The target is a DUF2132 domain-containing protein.

Target sequence: MKSIDPLHGVTLEAILTQLVAHYGWPELGQRIRIRCFNFDASIPSSLKFLRRTPWARQQVEDLYRDYVRQTAPQVRPPDSGTPAPEA

Starting minibinder: SKLKKFLKKTFGKTGDKKLRKAVKKLSENPSYENLMEVIMTTIEVPLSDIKEQLEIMKKTASEEARIKFFKEEIKAAKKIIKKLIKAFENQ

A model of the two together, with the target as the first chain:
């Protein structure tokens, strides 16, 4: 049950909150090019947009799956030989 | 100032380097030249983003939904620009 789908049991608000905490609004808006992440960005306004916008919500959910894979301790050891530069 | 507060609230979280630079210049030196740079960048950035989102929408959304999305995004850009000009004129 656990670890089958990273989205299982996770609300959209929790997803967005974690992505904002990890990436910050600037980087999130570069990765997902929607207005609510670049202009007057906030959790409440972004949730409102994402809840009514399935194509944008899918992008956020896909990024969250990538985020979980990258931060899962058993999946990605810290000693990989070719990390991308961090900004 | 009302201009600096508006710029921070509206643009302070953007990751677009060109827009951030233009906004910083306007905040530090409120000139018409710097205002125009922010206006033009505020048009340019959403237009590029709209093009990308419209391509993504082809897979899951009707043409009517894509036109509606485009219209709403243009309306939002106009609203931001109107508020920016007002904030500039009122400082």
């Amino acid at each position: 049950m656990k670890s089958i789908d990273p989205l299982h049991g996770v609300t959209l608000e929790a997803i967005l909150t974690q992505l904002v905490a990890h990436y910050g609004w600037p980087e999130l808006g570069q990765r997902i090019r929607i207005r609510c992440f670049n202009f007057d960005a906030s959790i409440p306004s972004s949730l409102k947009f994402l809840r009514r916008t399935p194509w944008a919500r899918q992008q956020v959910e896909d990024l969250y799956r990538d985020y979980v894979r990258q931060t899962a301790p058993q999946v990605r050891p810290p000693d990989s030989g070719t990390p991308a530069p961090e900004a | 100032s009302k201009l600096k507060k508006f710029l921070k609230k509206t643009f302070g979280k953007t990751g677009d380097k060109k827009l951030r630079k233009a906004v910083k210049k306007l905040s530090e030196n409120p000139s018409y030249e710097n205002l125009m740079e922010v206006i033009m960048t505020t048009i340019e950035v959403p237009l590029s983003d709209i093009k990308e989102q419209l391509e993504i929408m082809k897979k899951t959304a009707s043409e009517e939904a894509r036109i509606k999305f485009f219209k709403e995004e243009i309306k939002a850009a106009k609203k931001i620009i109107k508020k920016l000009i007002k904030a500039f004129e009122n400082q």

All structures and binding effects here come from calculation, not experiment.

The first trial makes the binder edits D16→G and M57→L and comes out far behind in the prediction. D16, in a loop, only grazes target Q30 and R33, while M57 on helix 3 rests against target W55. The variant cannot be placed reliably, so contacts do not explain the loss. The starting sequence remains the working design.

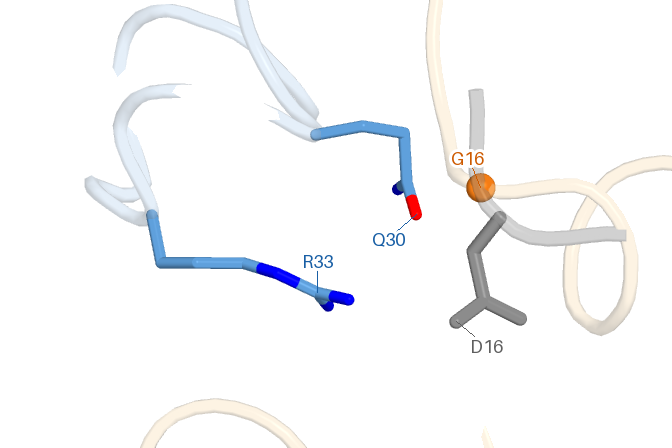
D16→G overlaid on the earlier pose near target Q30 and R33, with the old side chain gray, the new orange and target residues blue. Dashes in these pictures mark polar contacts in a single prediction; the text goes by what most predictions agree on, which may be fewer bonds.

F11→W with E73→I is strongly disfavored by the calculation. In the working design, F11 on helix 1 touches target F39, and E73 on helix 4 forms a salt bridge with target R35. Tryptophan adds bulk and isoleucine removes the charge. Either could hurt, but the variant's pose is uncertain.

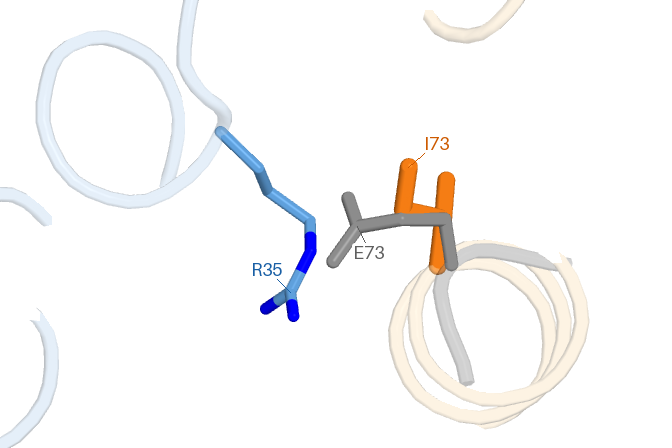
E73→I overlaid on the earlier pose beside target R35.

With G15→S and P46→I, the modelled interaction gets much stronger. Where the loop glycine hardly reaches the target, S15 sits against target P26 and Q30 and hydrogen-bonds to target N38 through both backbone and side chain, replacing a bond from binder T14. On helix 3, I46 keeps proline's contact with target F39 and may suit the helix better. Binder T42 now meets that ring too, and binder S48 bonds to target R33. Both edits enter the working design, their separate contributions unknown.

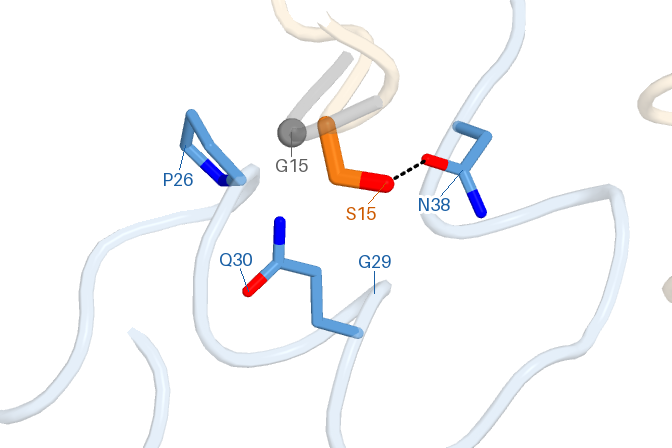
G15→S among target P26, G29, Q30 and N38.

Next, S48→F and E73→W fall far behind in the prediction. Large aromatic groups replace the serine that hydrogen-bonds to target R33 and the glutamate that pairs with target R35. Depriving these arginines of polar partners is a plausible cause, though there is no dependable pose to confirm it.

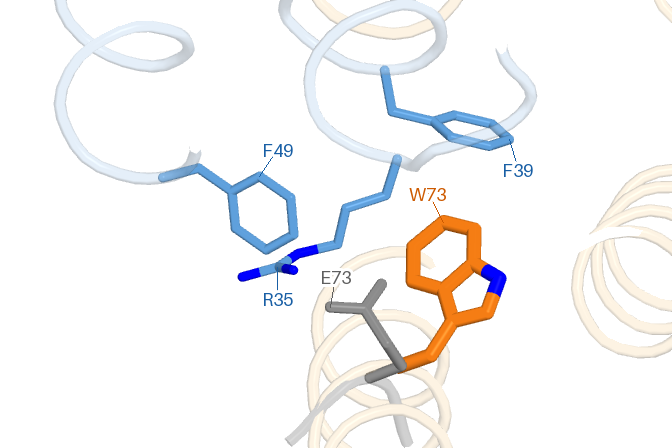
E73→W with target R35, F39 and F49.

The calculation heavily disfavors F69→K with A76→W. Both lie on helix 4, where F69 contacts target W55 and the small A76 fits against target R35. Lysine may be a poor substitute for the ring, or tryptophan may crowd the arginine, but the new contacts cannot be determined.

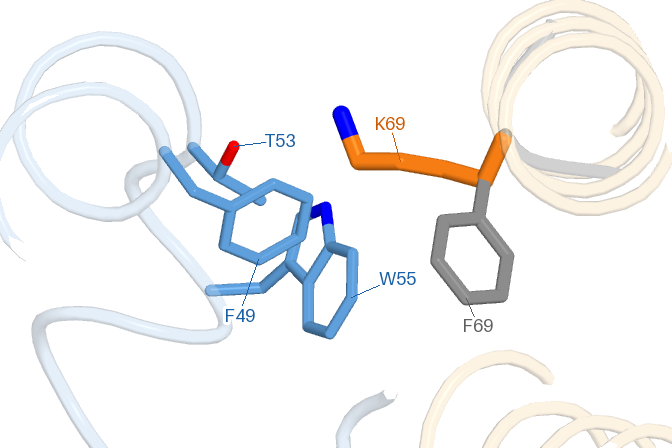
F69→K overlaid on the earlier pose near target F49, T53 and W55.

K9→Q and F69→A make the modelled interaction much weaker. On helix 1, K9's salt bridge to target D40 becomes a hydrogen bond from neutral glutamine. A69 scarcely reaches target W55, and binder Q53 stops packing against target R33. Both the charge pair and the aromatic contact may matter, but this trial cannot separate them.

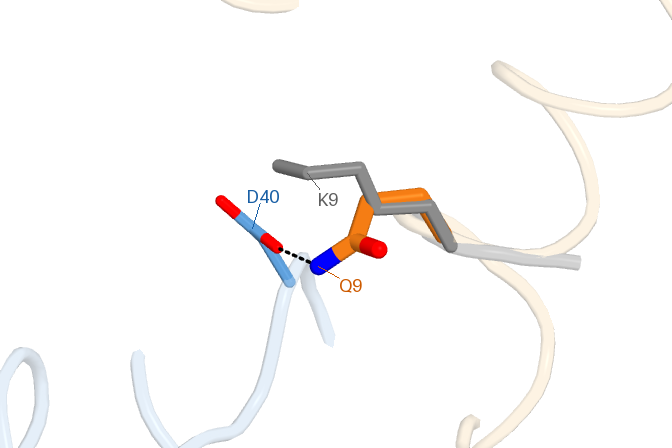
K9→Q beside target D40.

V45→S with E52→D leaves the prediction about level. Serine gives up most of valine's contact with target F39, while aspartate, though shorter than glutamate, preserves the packing and salt bridge with target R33. This suggests that the valine contact is dispensable and that either acid serves. The working design stays as it is.

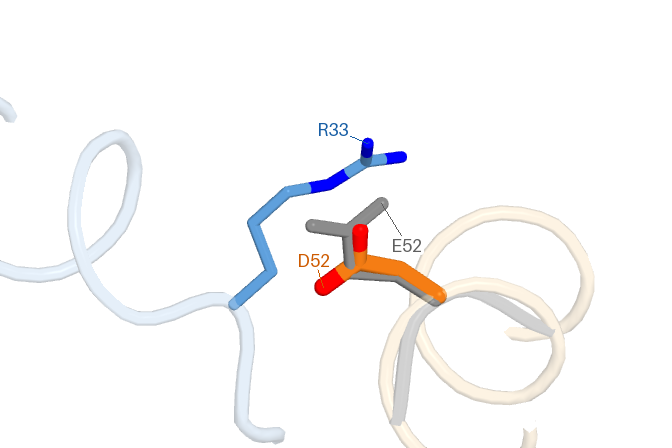
E52→D beside target R33.

The pair E52→V and E73→R comes out far behind in the prediction. These edits remove the acids that pair with target R33 and R35, and R73 would bring a positive charge close to another. Repulsion is only an inference, since the variant has no trustworthy pose.

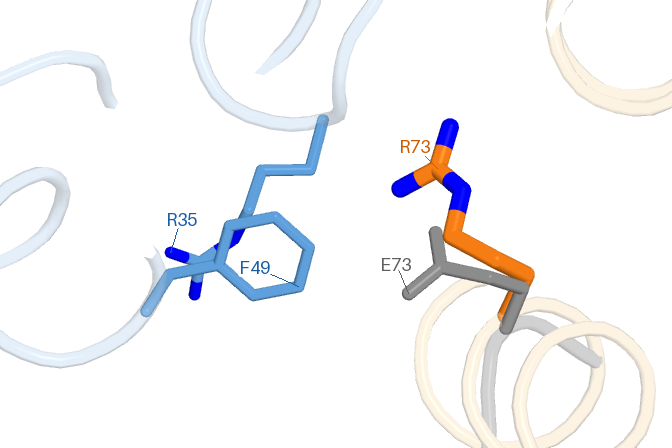
E73→R with target R35 and F49.

T10→V together with K13→N is favored by the calculation. V10 keeps the backbone-to-backbone hydrogen bond with target D40 and adds packing against it, with a methyl in place of threonine's hydroxyl. In the loop, N13 stays against target W25 but loses lysine's packing and hydrogen bond with target A41. The contacts do not show why this trade pays off. Both edits are carried forward.

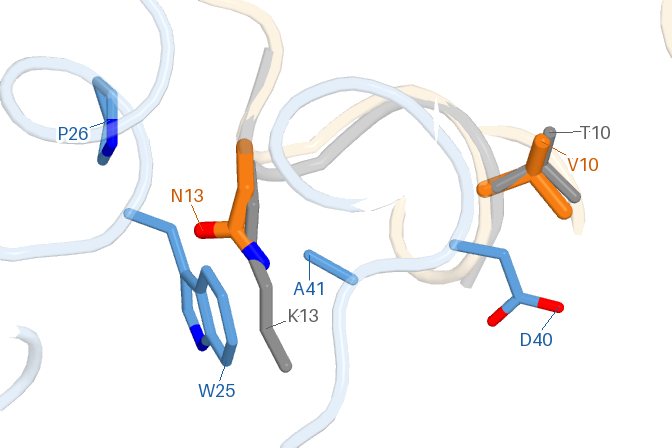
K13→N and T10→V with target W25, P26, D40 and A41.

After S15→T and V45→W, the modelled interaction gets weaker. T15 hydrogen-bonds to target Q30 instead of N38. W45 spreads beyond target F39 to R33, I34, R35 and N38, but binder S48 and D49 lose their hold on target R33. The broader contact apparently fails to repay the lost polar bonds.

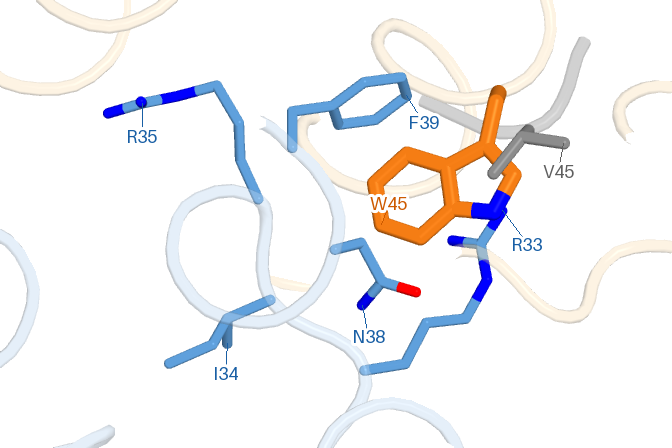
V45→W with target R33, I34, R35, N38 and F39.

D49→W and I56→Q, both on helix 3, come out behind in the prediction. W49 exchanges a salt bridge with target R33 for contact across target R33, I34, R35, N38 and F39, while Q56 hydrogen-bonds to target Q59, which isoleucine packs against. Binder V45 and S48 lose their contacts, so the tryptophan may crowd its neighbors, although the glutamine could also be responsible.

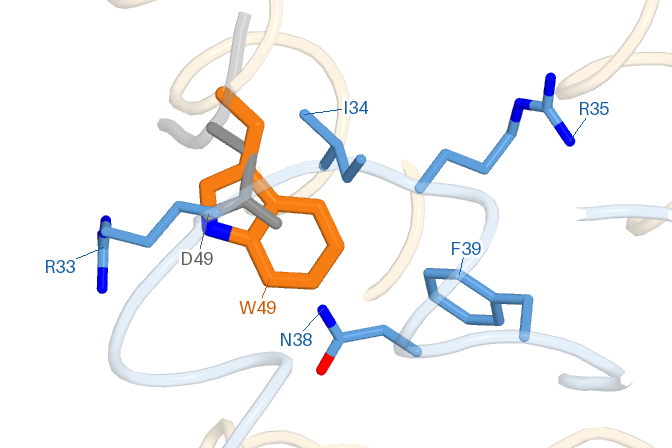
D49→W with target R33, I34, R35, N38 and F39.

Combining I56→A with E73→L is sharply disfavored by the calculation. Alanine shortens the side chain that meets target Q59, and leucine cannot form the salt bridge with target R35. No reliable pose emerges. The same happens with isoleucine, tryptophan and arginine at binder position 73, which points to a need for the acid, though each comes with another edit.

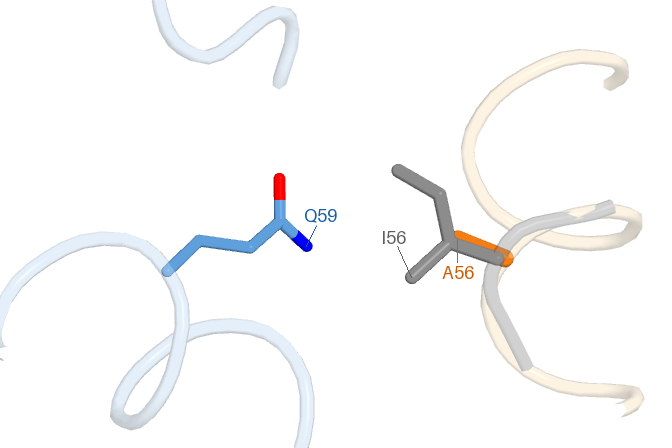
I56→A overlaid on the earlier pose beside target Q59.

With M57→Q and I80→T, the modelled interaction becomes far weaker. Both make a nonpolar side chain polar: Q57 loses methionine's contact with target W55, and T80 on helix 4 leaves target R35 and F39, merely brushing W55. The binder shifts, and its S15 no longer bonds to target N38. One or both of the original residues probably help seat it.

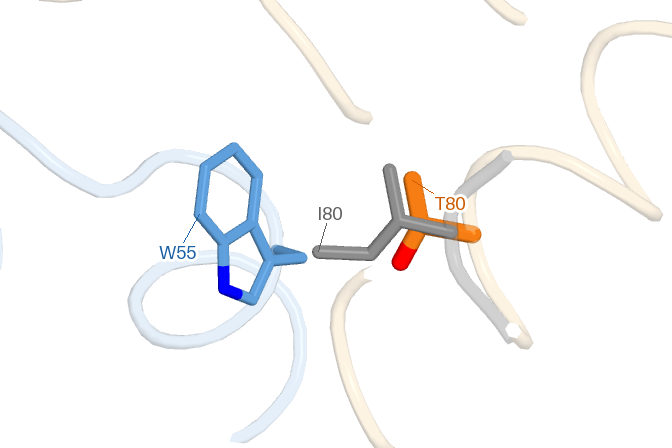
I80→T near target W55, with the earlier binder overlaid on the new pose.

N13→K plus A76→K falls behind in the prediction. K13 recovers its contacts with target A41, and K76 still lies against target R35, while binder I56 loses target Q59. A lysine beside that arginine may be electrostatically costly, but undoing the earlier loop edit could contribute too.

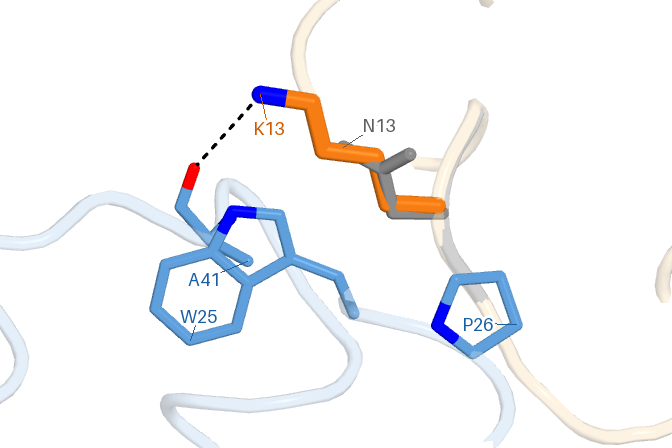
N13→K with target W25, P26 and A41.

D49→F with Q53→N comes out ahead in the prediction. Binder F49 gives up the salt bridge and lies across target R33, I34, R35 and N38, plausibly exploiting the nonpolar stems of the arginines. Unlike tryptophan here, it leaves the contacts of binder V45 and S48 intact. N53 keeps the hydrogen bond to the backbone of target R33 and trades target I34 and Q59 for W55. Binder I56 also moves from target Q59 to W55, and binder I80 loses target R35. The edits join the working design as a pair.

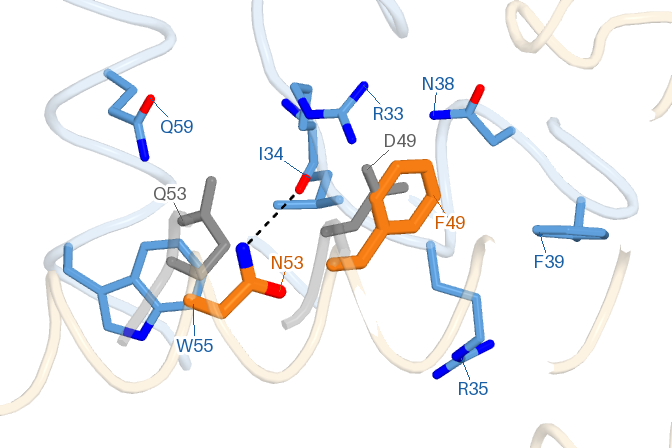
D49→F and Q53→N with target R33, I34, R35, N38, F39, W55 and Q59.

The calculation is roughly indifferent to T14→K with N53→M. T14 only skims target P26 and N38, and K14 finds no lasting partner. M53 loses the bond to target R33 but touches target W55 and A56. Binder N13 gains hydrogen bonds, while binder S15 loses its backbone bond and F69 leaves target W55, so the changes may offset one another. Neither edit is kept.

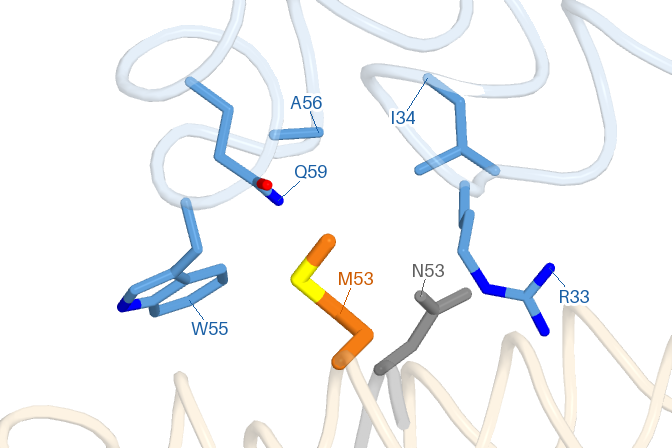
N53→M with target R33, I34, W55, A56 and Q59.

F11→V and F69→T weaken the modelled interaction. The smaller residues still reach target F39 and W55, respectively, but T69 lacks phenylalanine's contact with the target's F49. Binder S15 also loses target P26 and its bonds to target N38. One or both rings may help hold the binder in position.

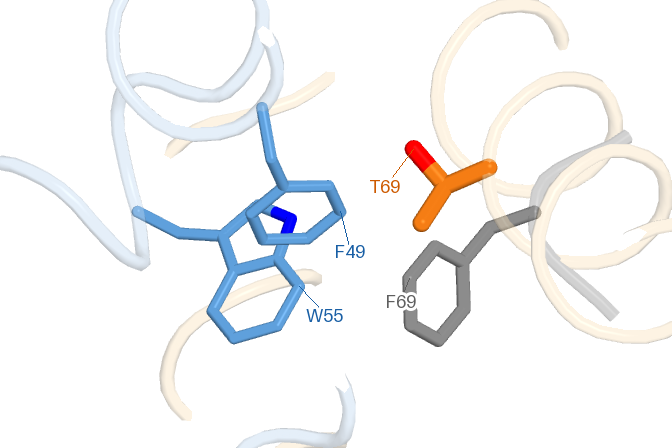
F69→T with target F49 and W55.

The binder edits F49→I and I56→V make little difference to the prediction. I49 covers the same target residues, R33, I34, R35 and N38, and V56 stays on target W55, although binder S15 loses its backbone bond to target N38. Binder position 49 therefore seems not to need an aromatic ring. The working design is unchanged.

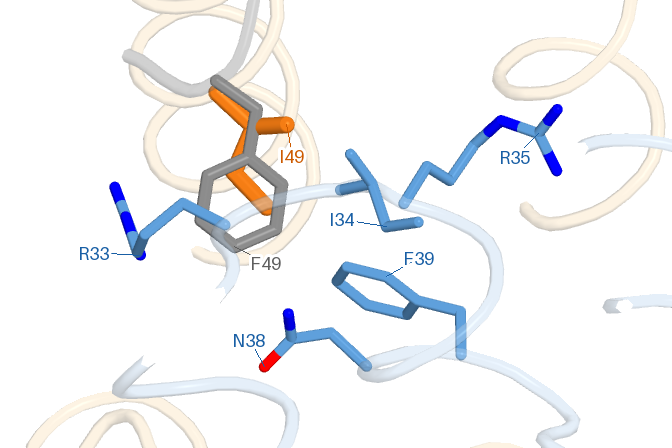
Binder F49→I with target R33, I34, R35, N38 and F39.

The best design overall carries T10→V, K13→N, G15→S, P46→I, D49→F and Q53→N. It comes out far ahead of the start in the prediction, with a confidently modelled interface.

Final sequence: SKLKKFLKKVFGNTSDKKLRKAVKKLSENPSYENLMEVIMTTIEVILSFIKENLEIMKKTASEEARIKFFKEEIKAAKKIIKKLIKAFENQ

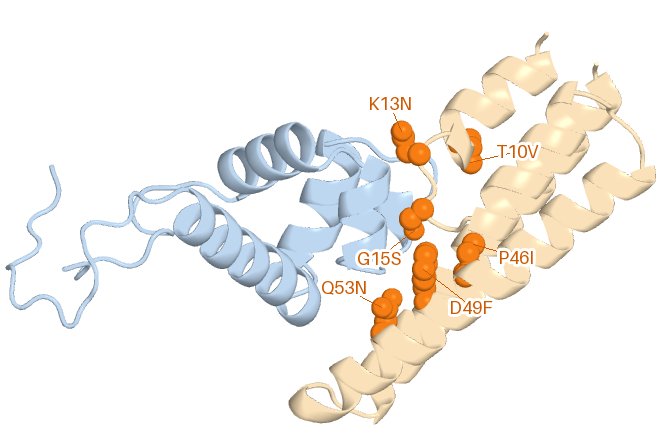
The final complex, with the target pale blue, the binder pale orange and side chains that differ from the start as orange spheres.

The predictions favor a binder that surrounds the target's aromatic residues with largely nonpolar side chains. Binder F11, L19, T42, V45, I46 and I80 gather around target F39, while binder I56, M57 and F69 meet target W55. A nonpolar residue at binder position 49, either phenylalanine or isoleucine, suits the surface formed by target R33, I34, R35 and N38.

They also favor complementary charges: binder E73 against target R35, either acid at binder position 52 against target R33, and binder K9 against target D40, next to the backbone bond from binder V10. In the binder's loop, serine at 15 supplies hydrogen bonds to target N38, while binder position 53 appears to accept asparagine or methionine.

Because every edit comes paired with another, preferences at single positions remain inferences. With that limit, the calculations argue against removing the binder's acid at 73 or ring at 69, enlarging A76, making positions 57 and 80 polar, or placing tryptophan at 45 or 49, where wider contact comes with the loss of neighboring interactions.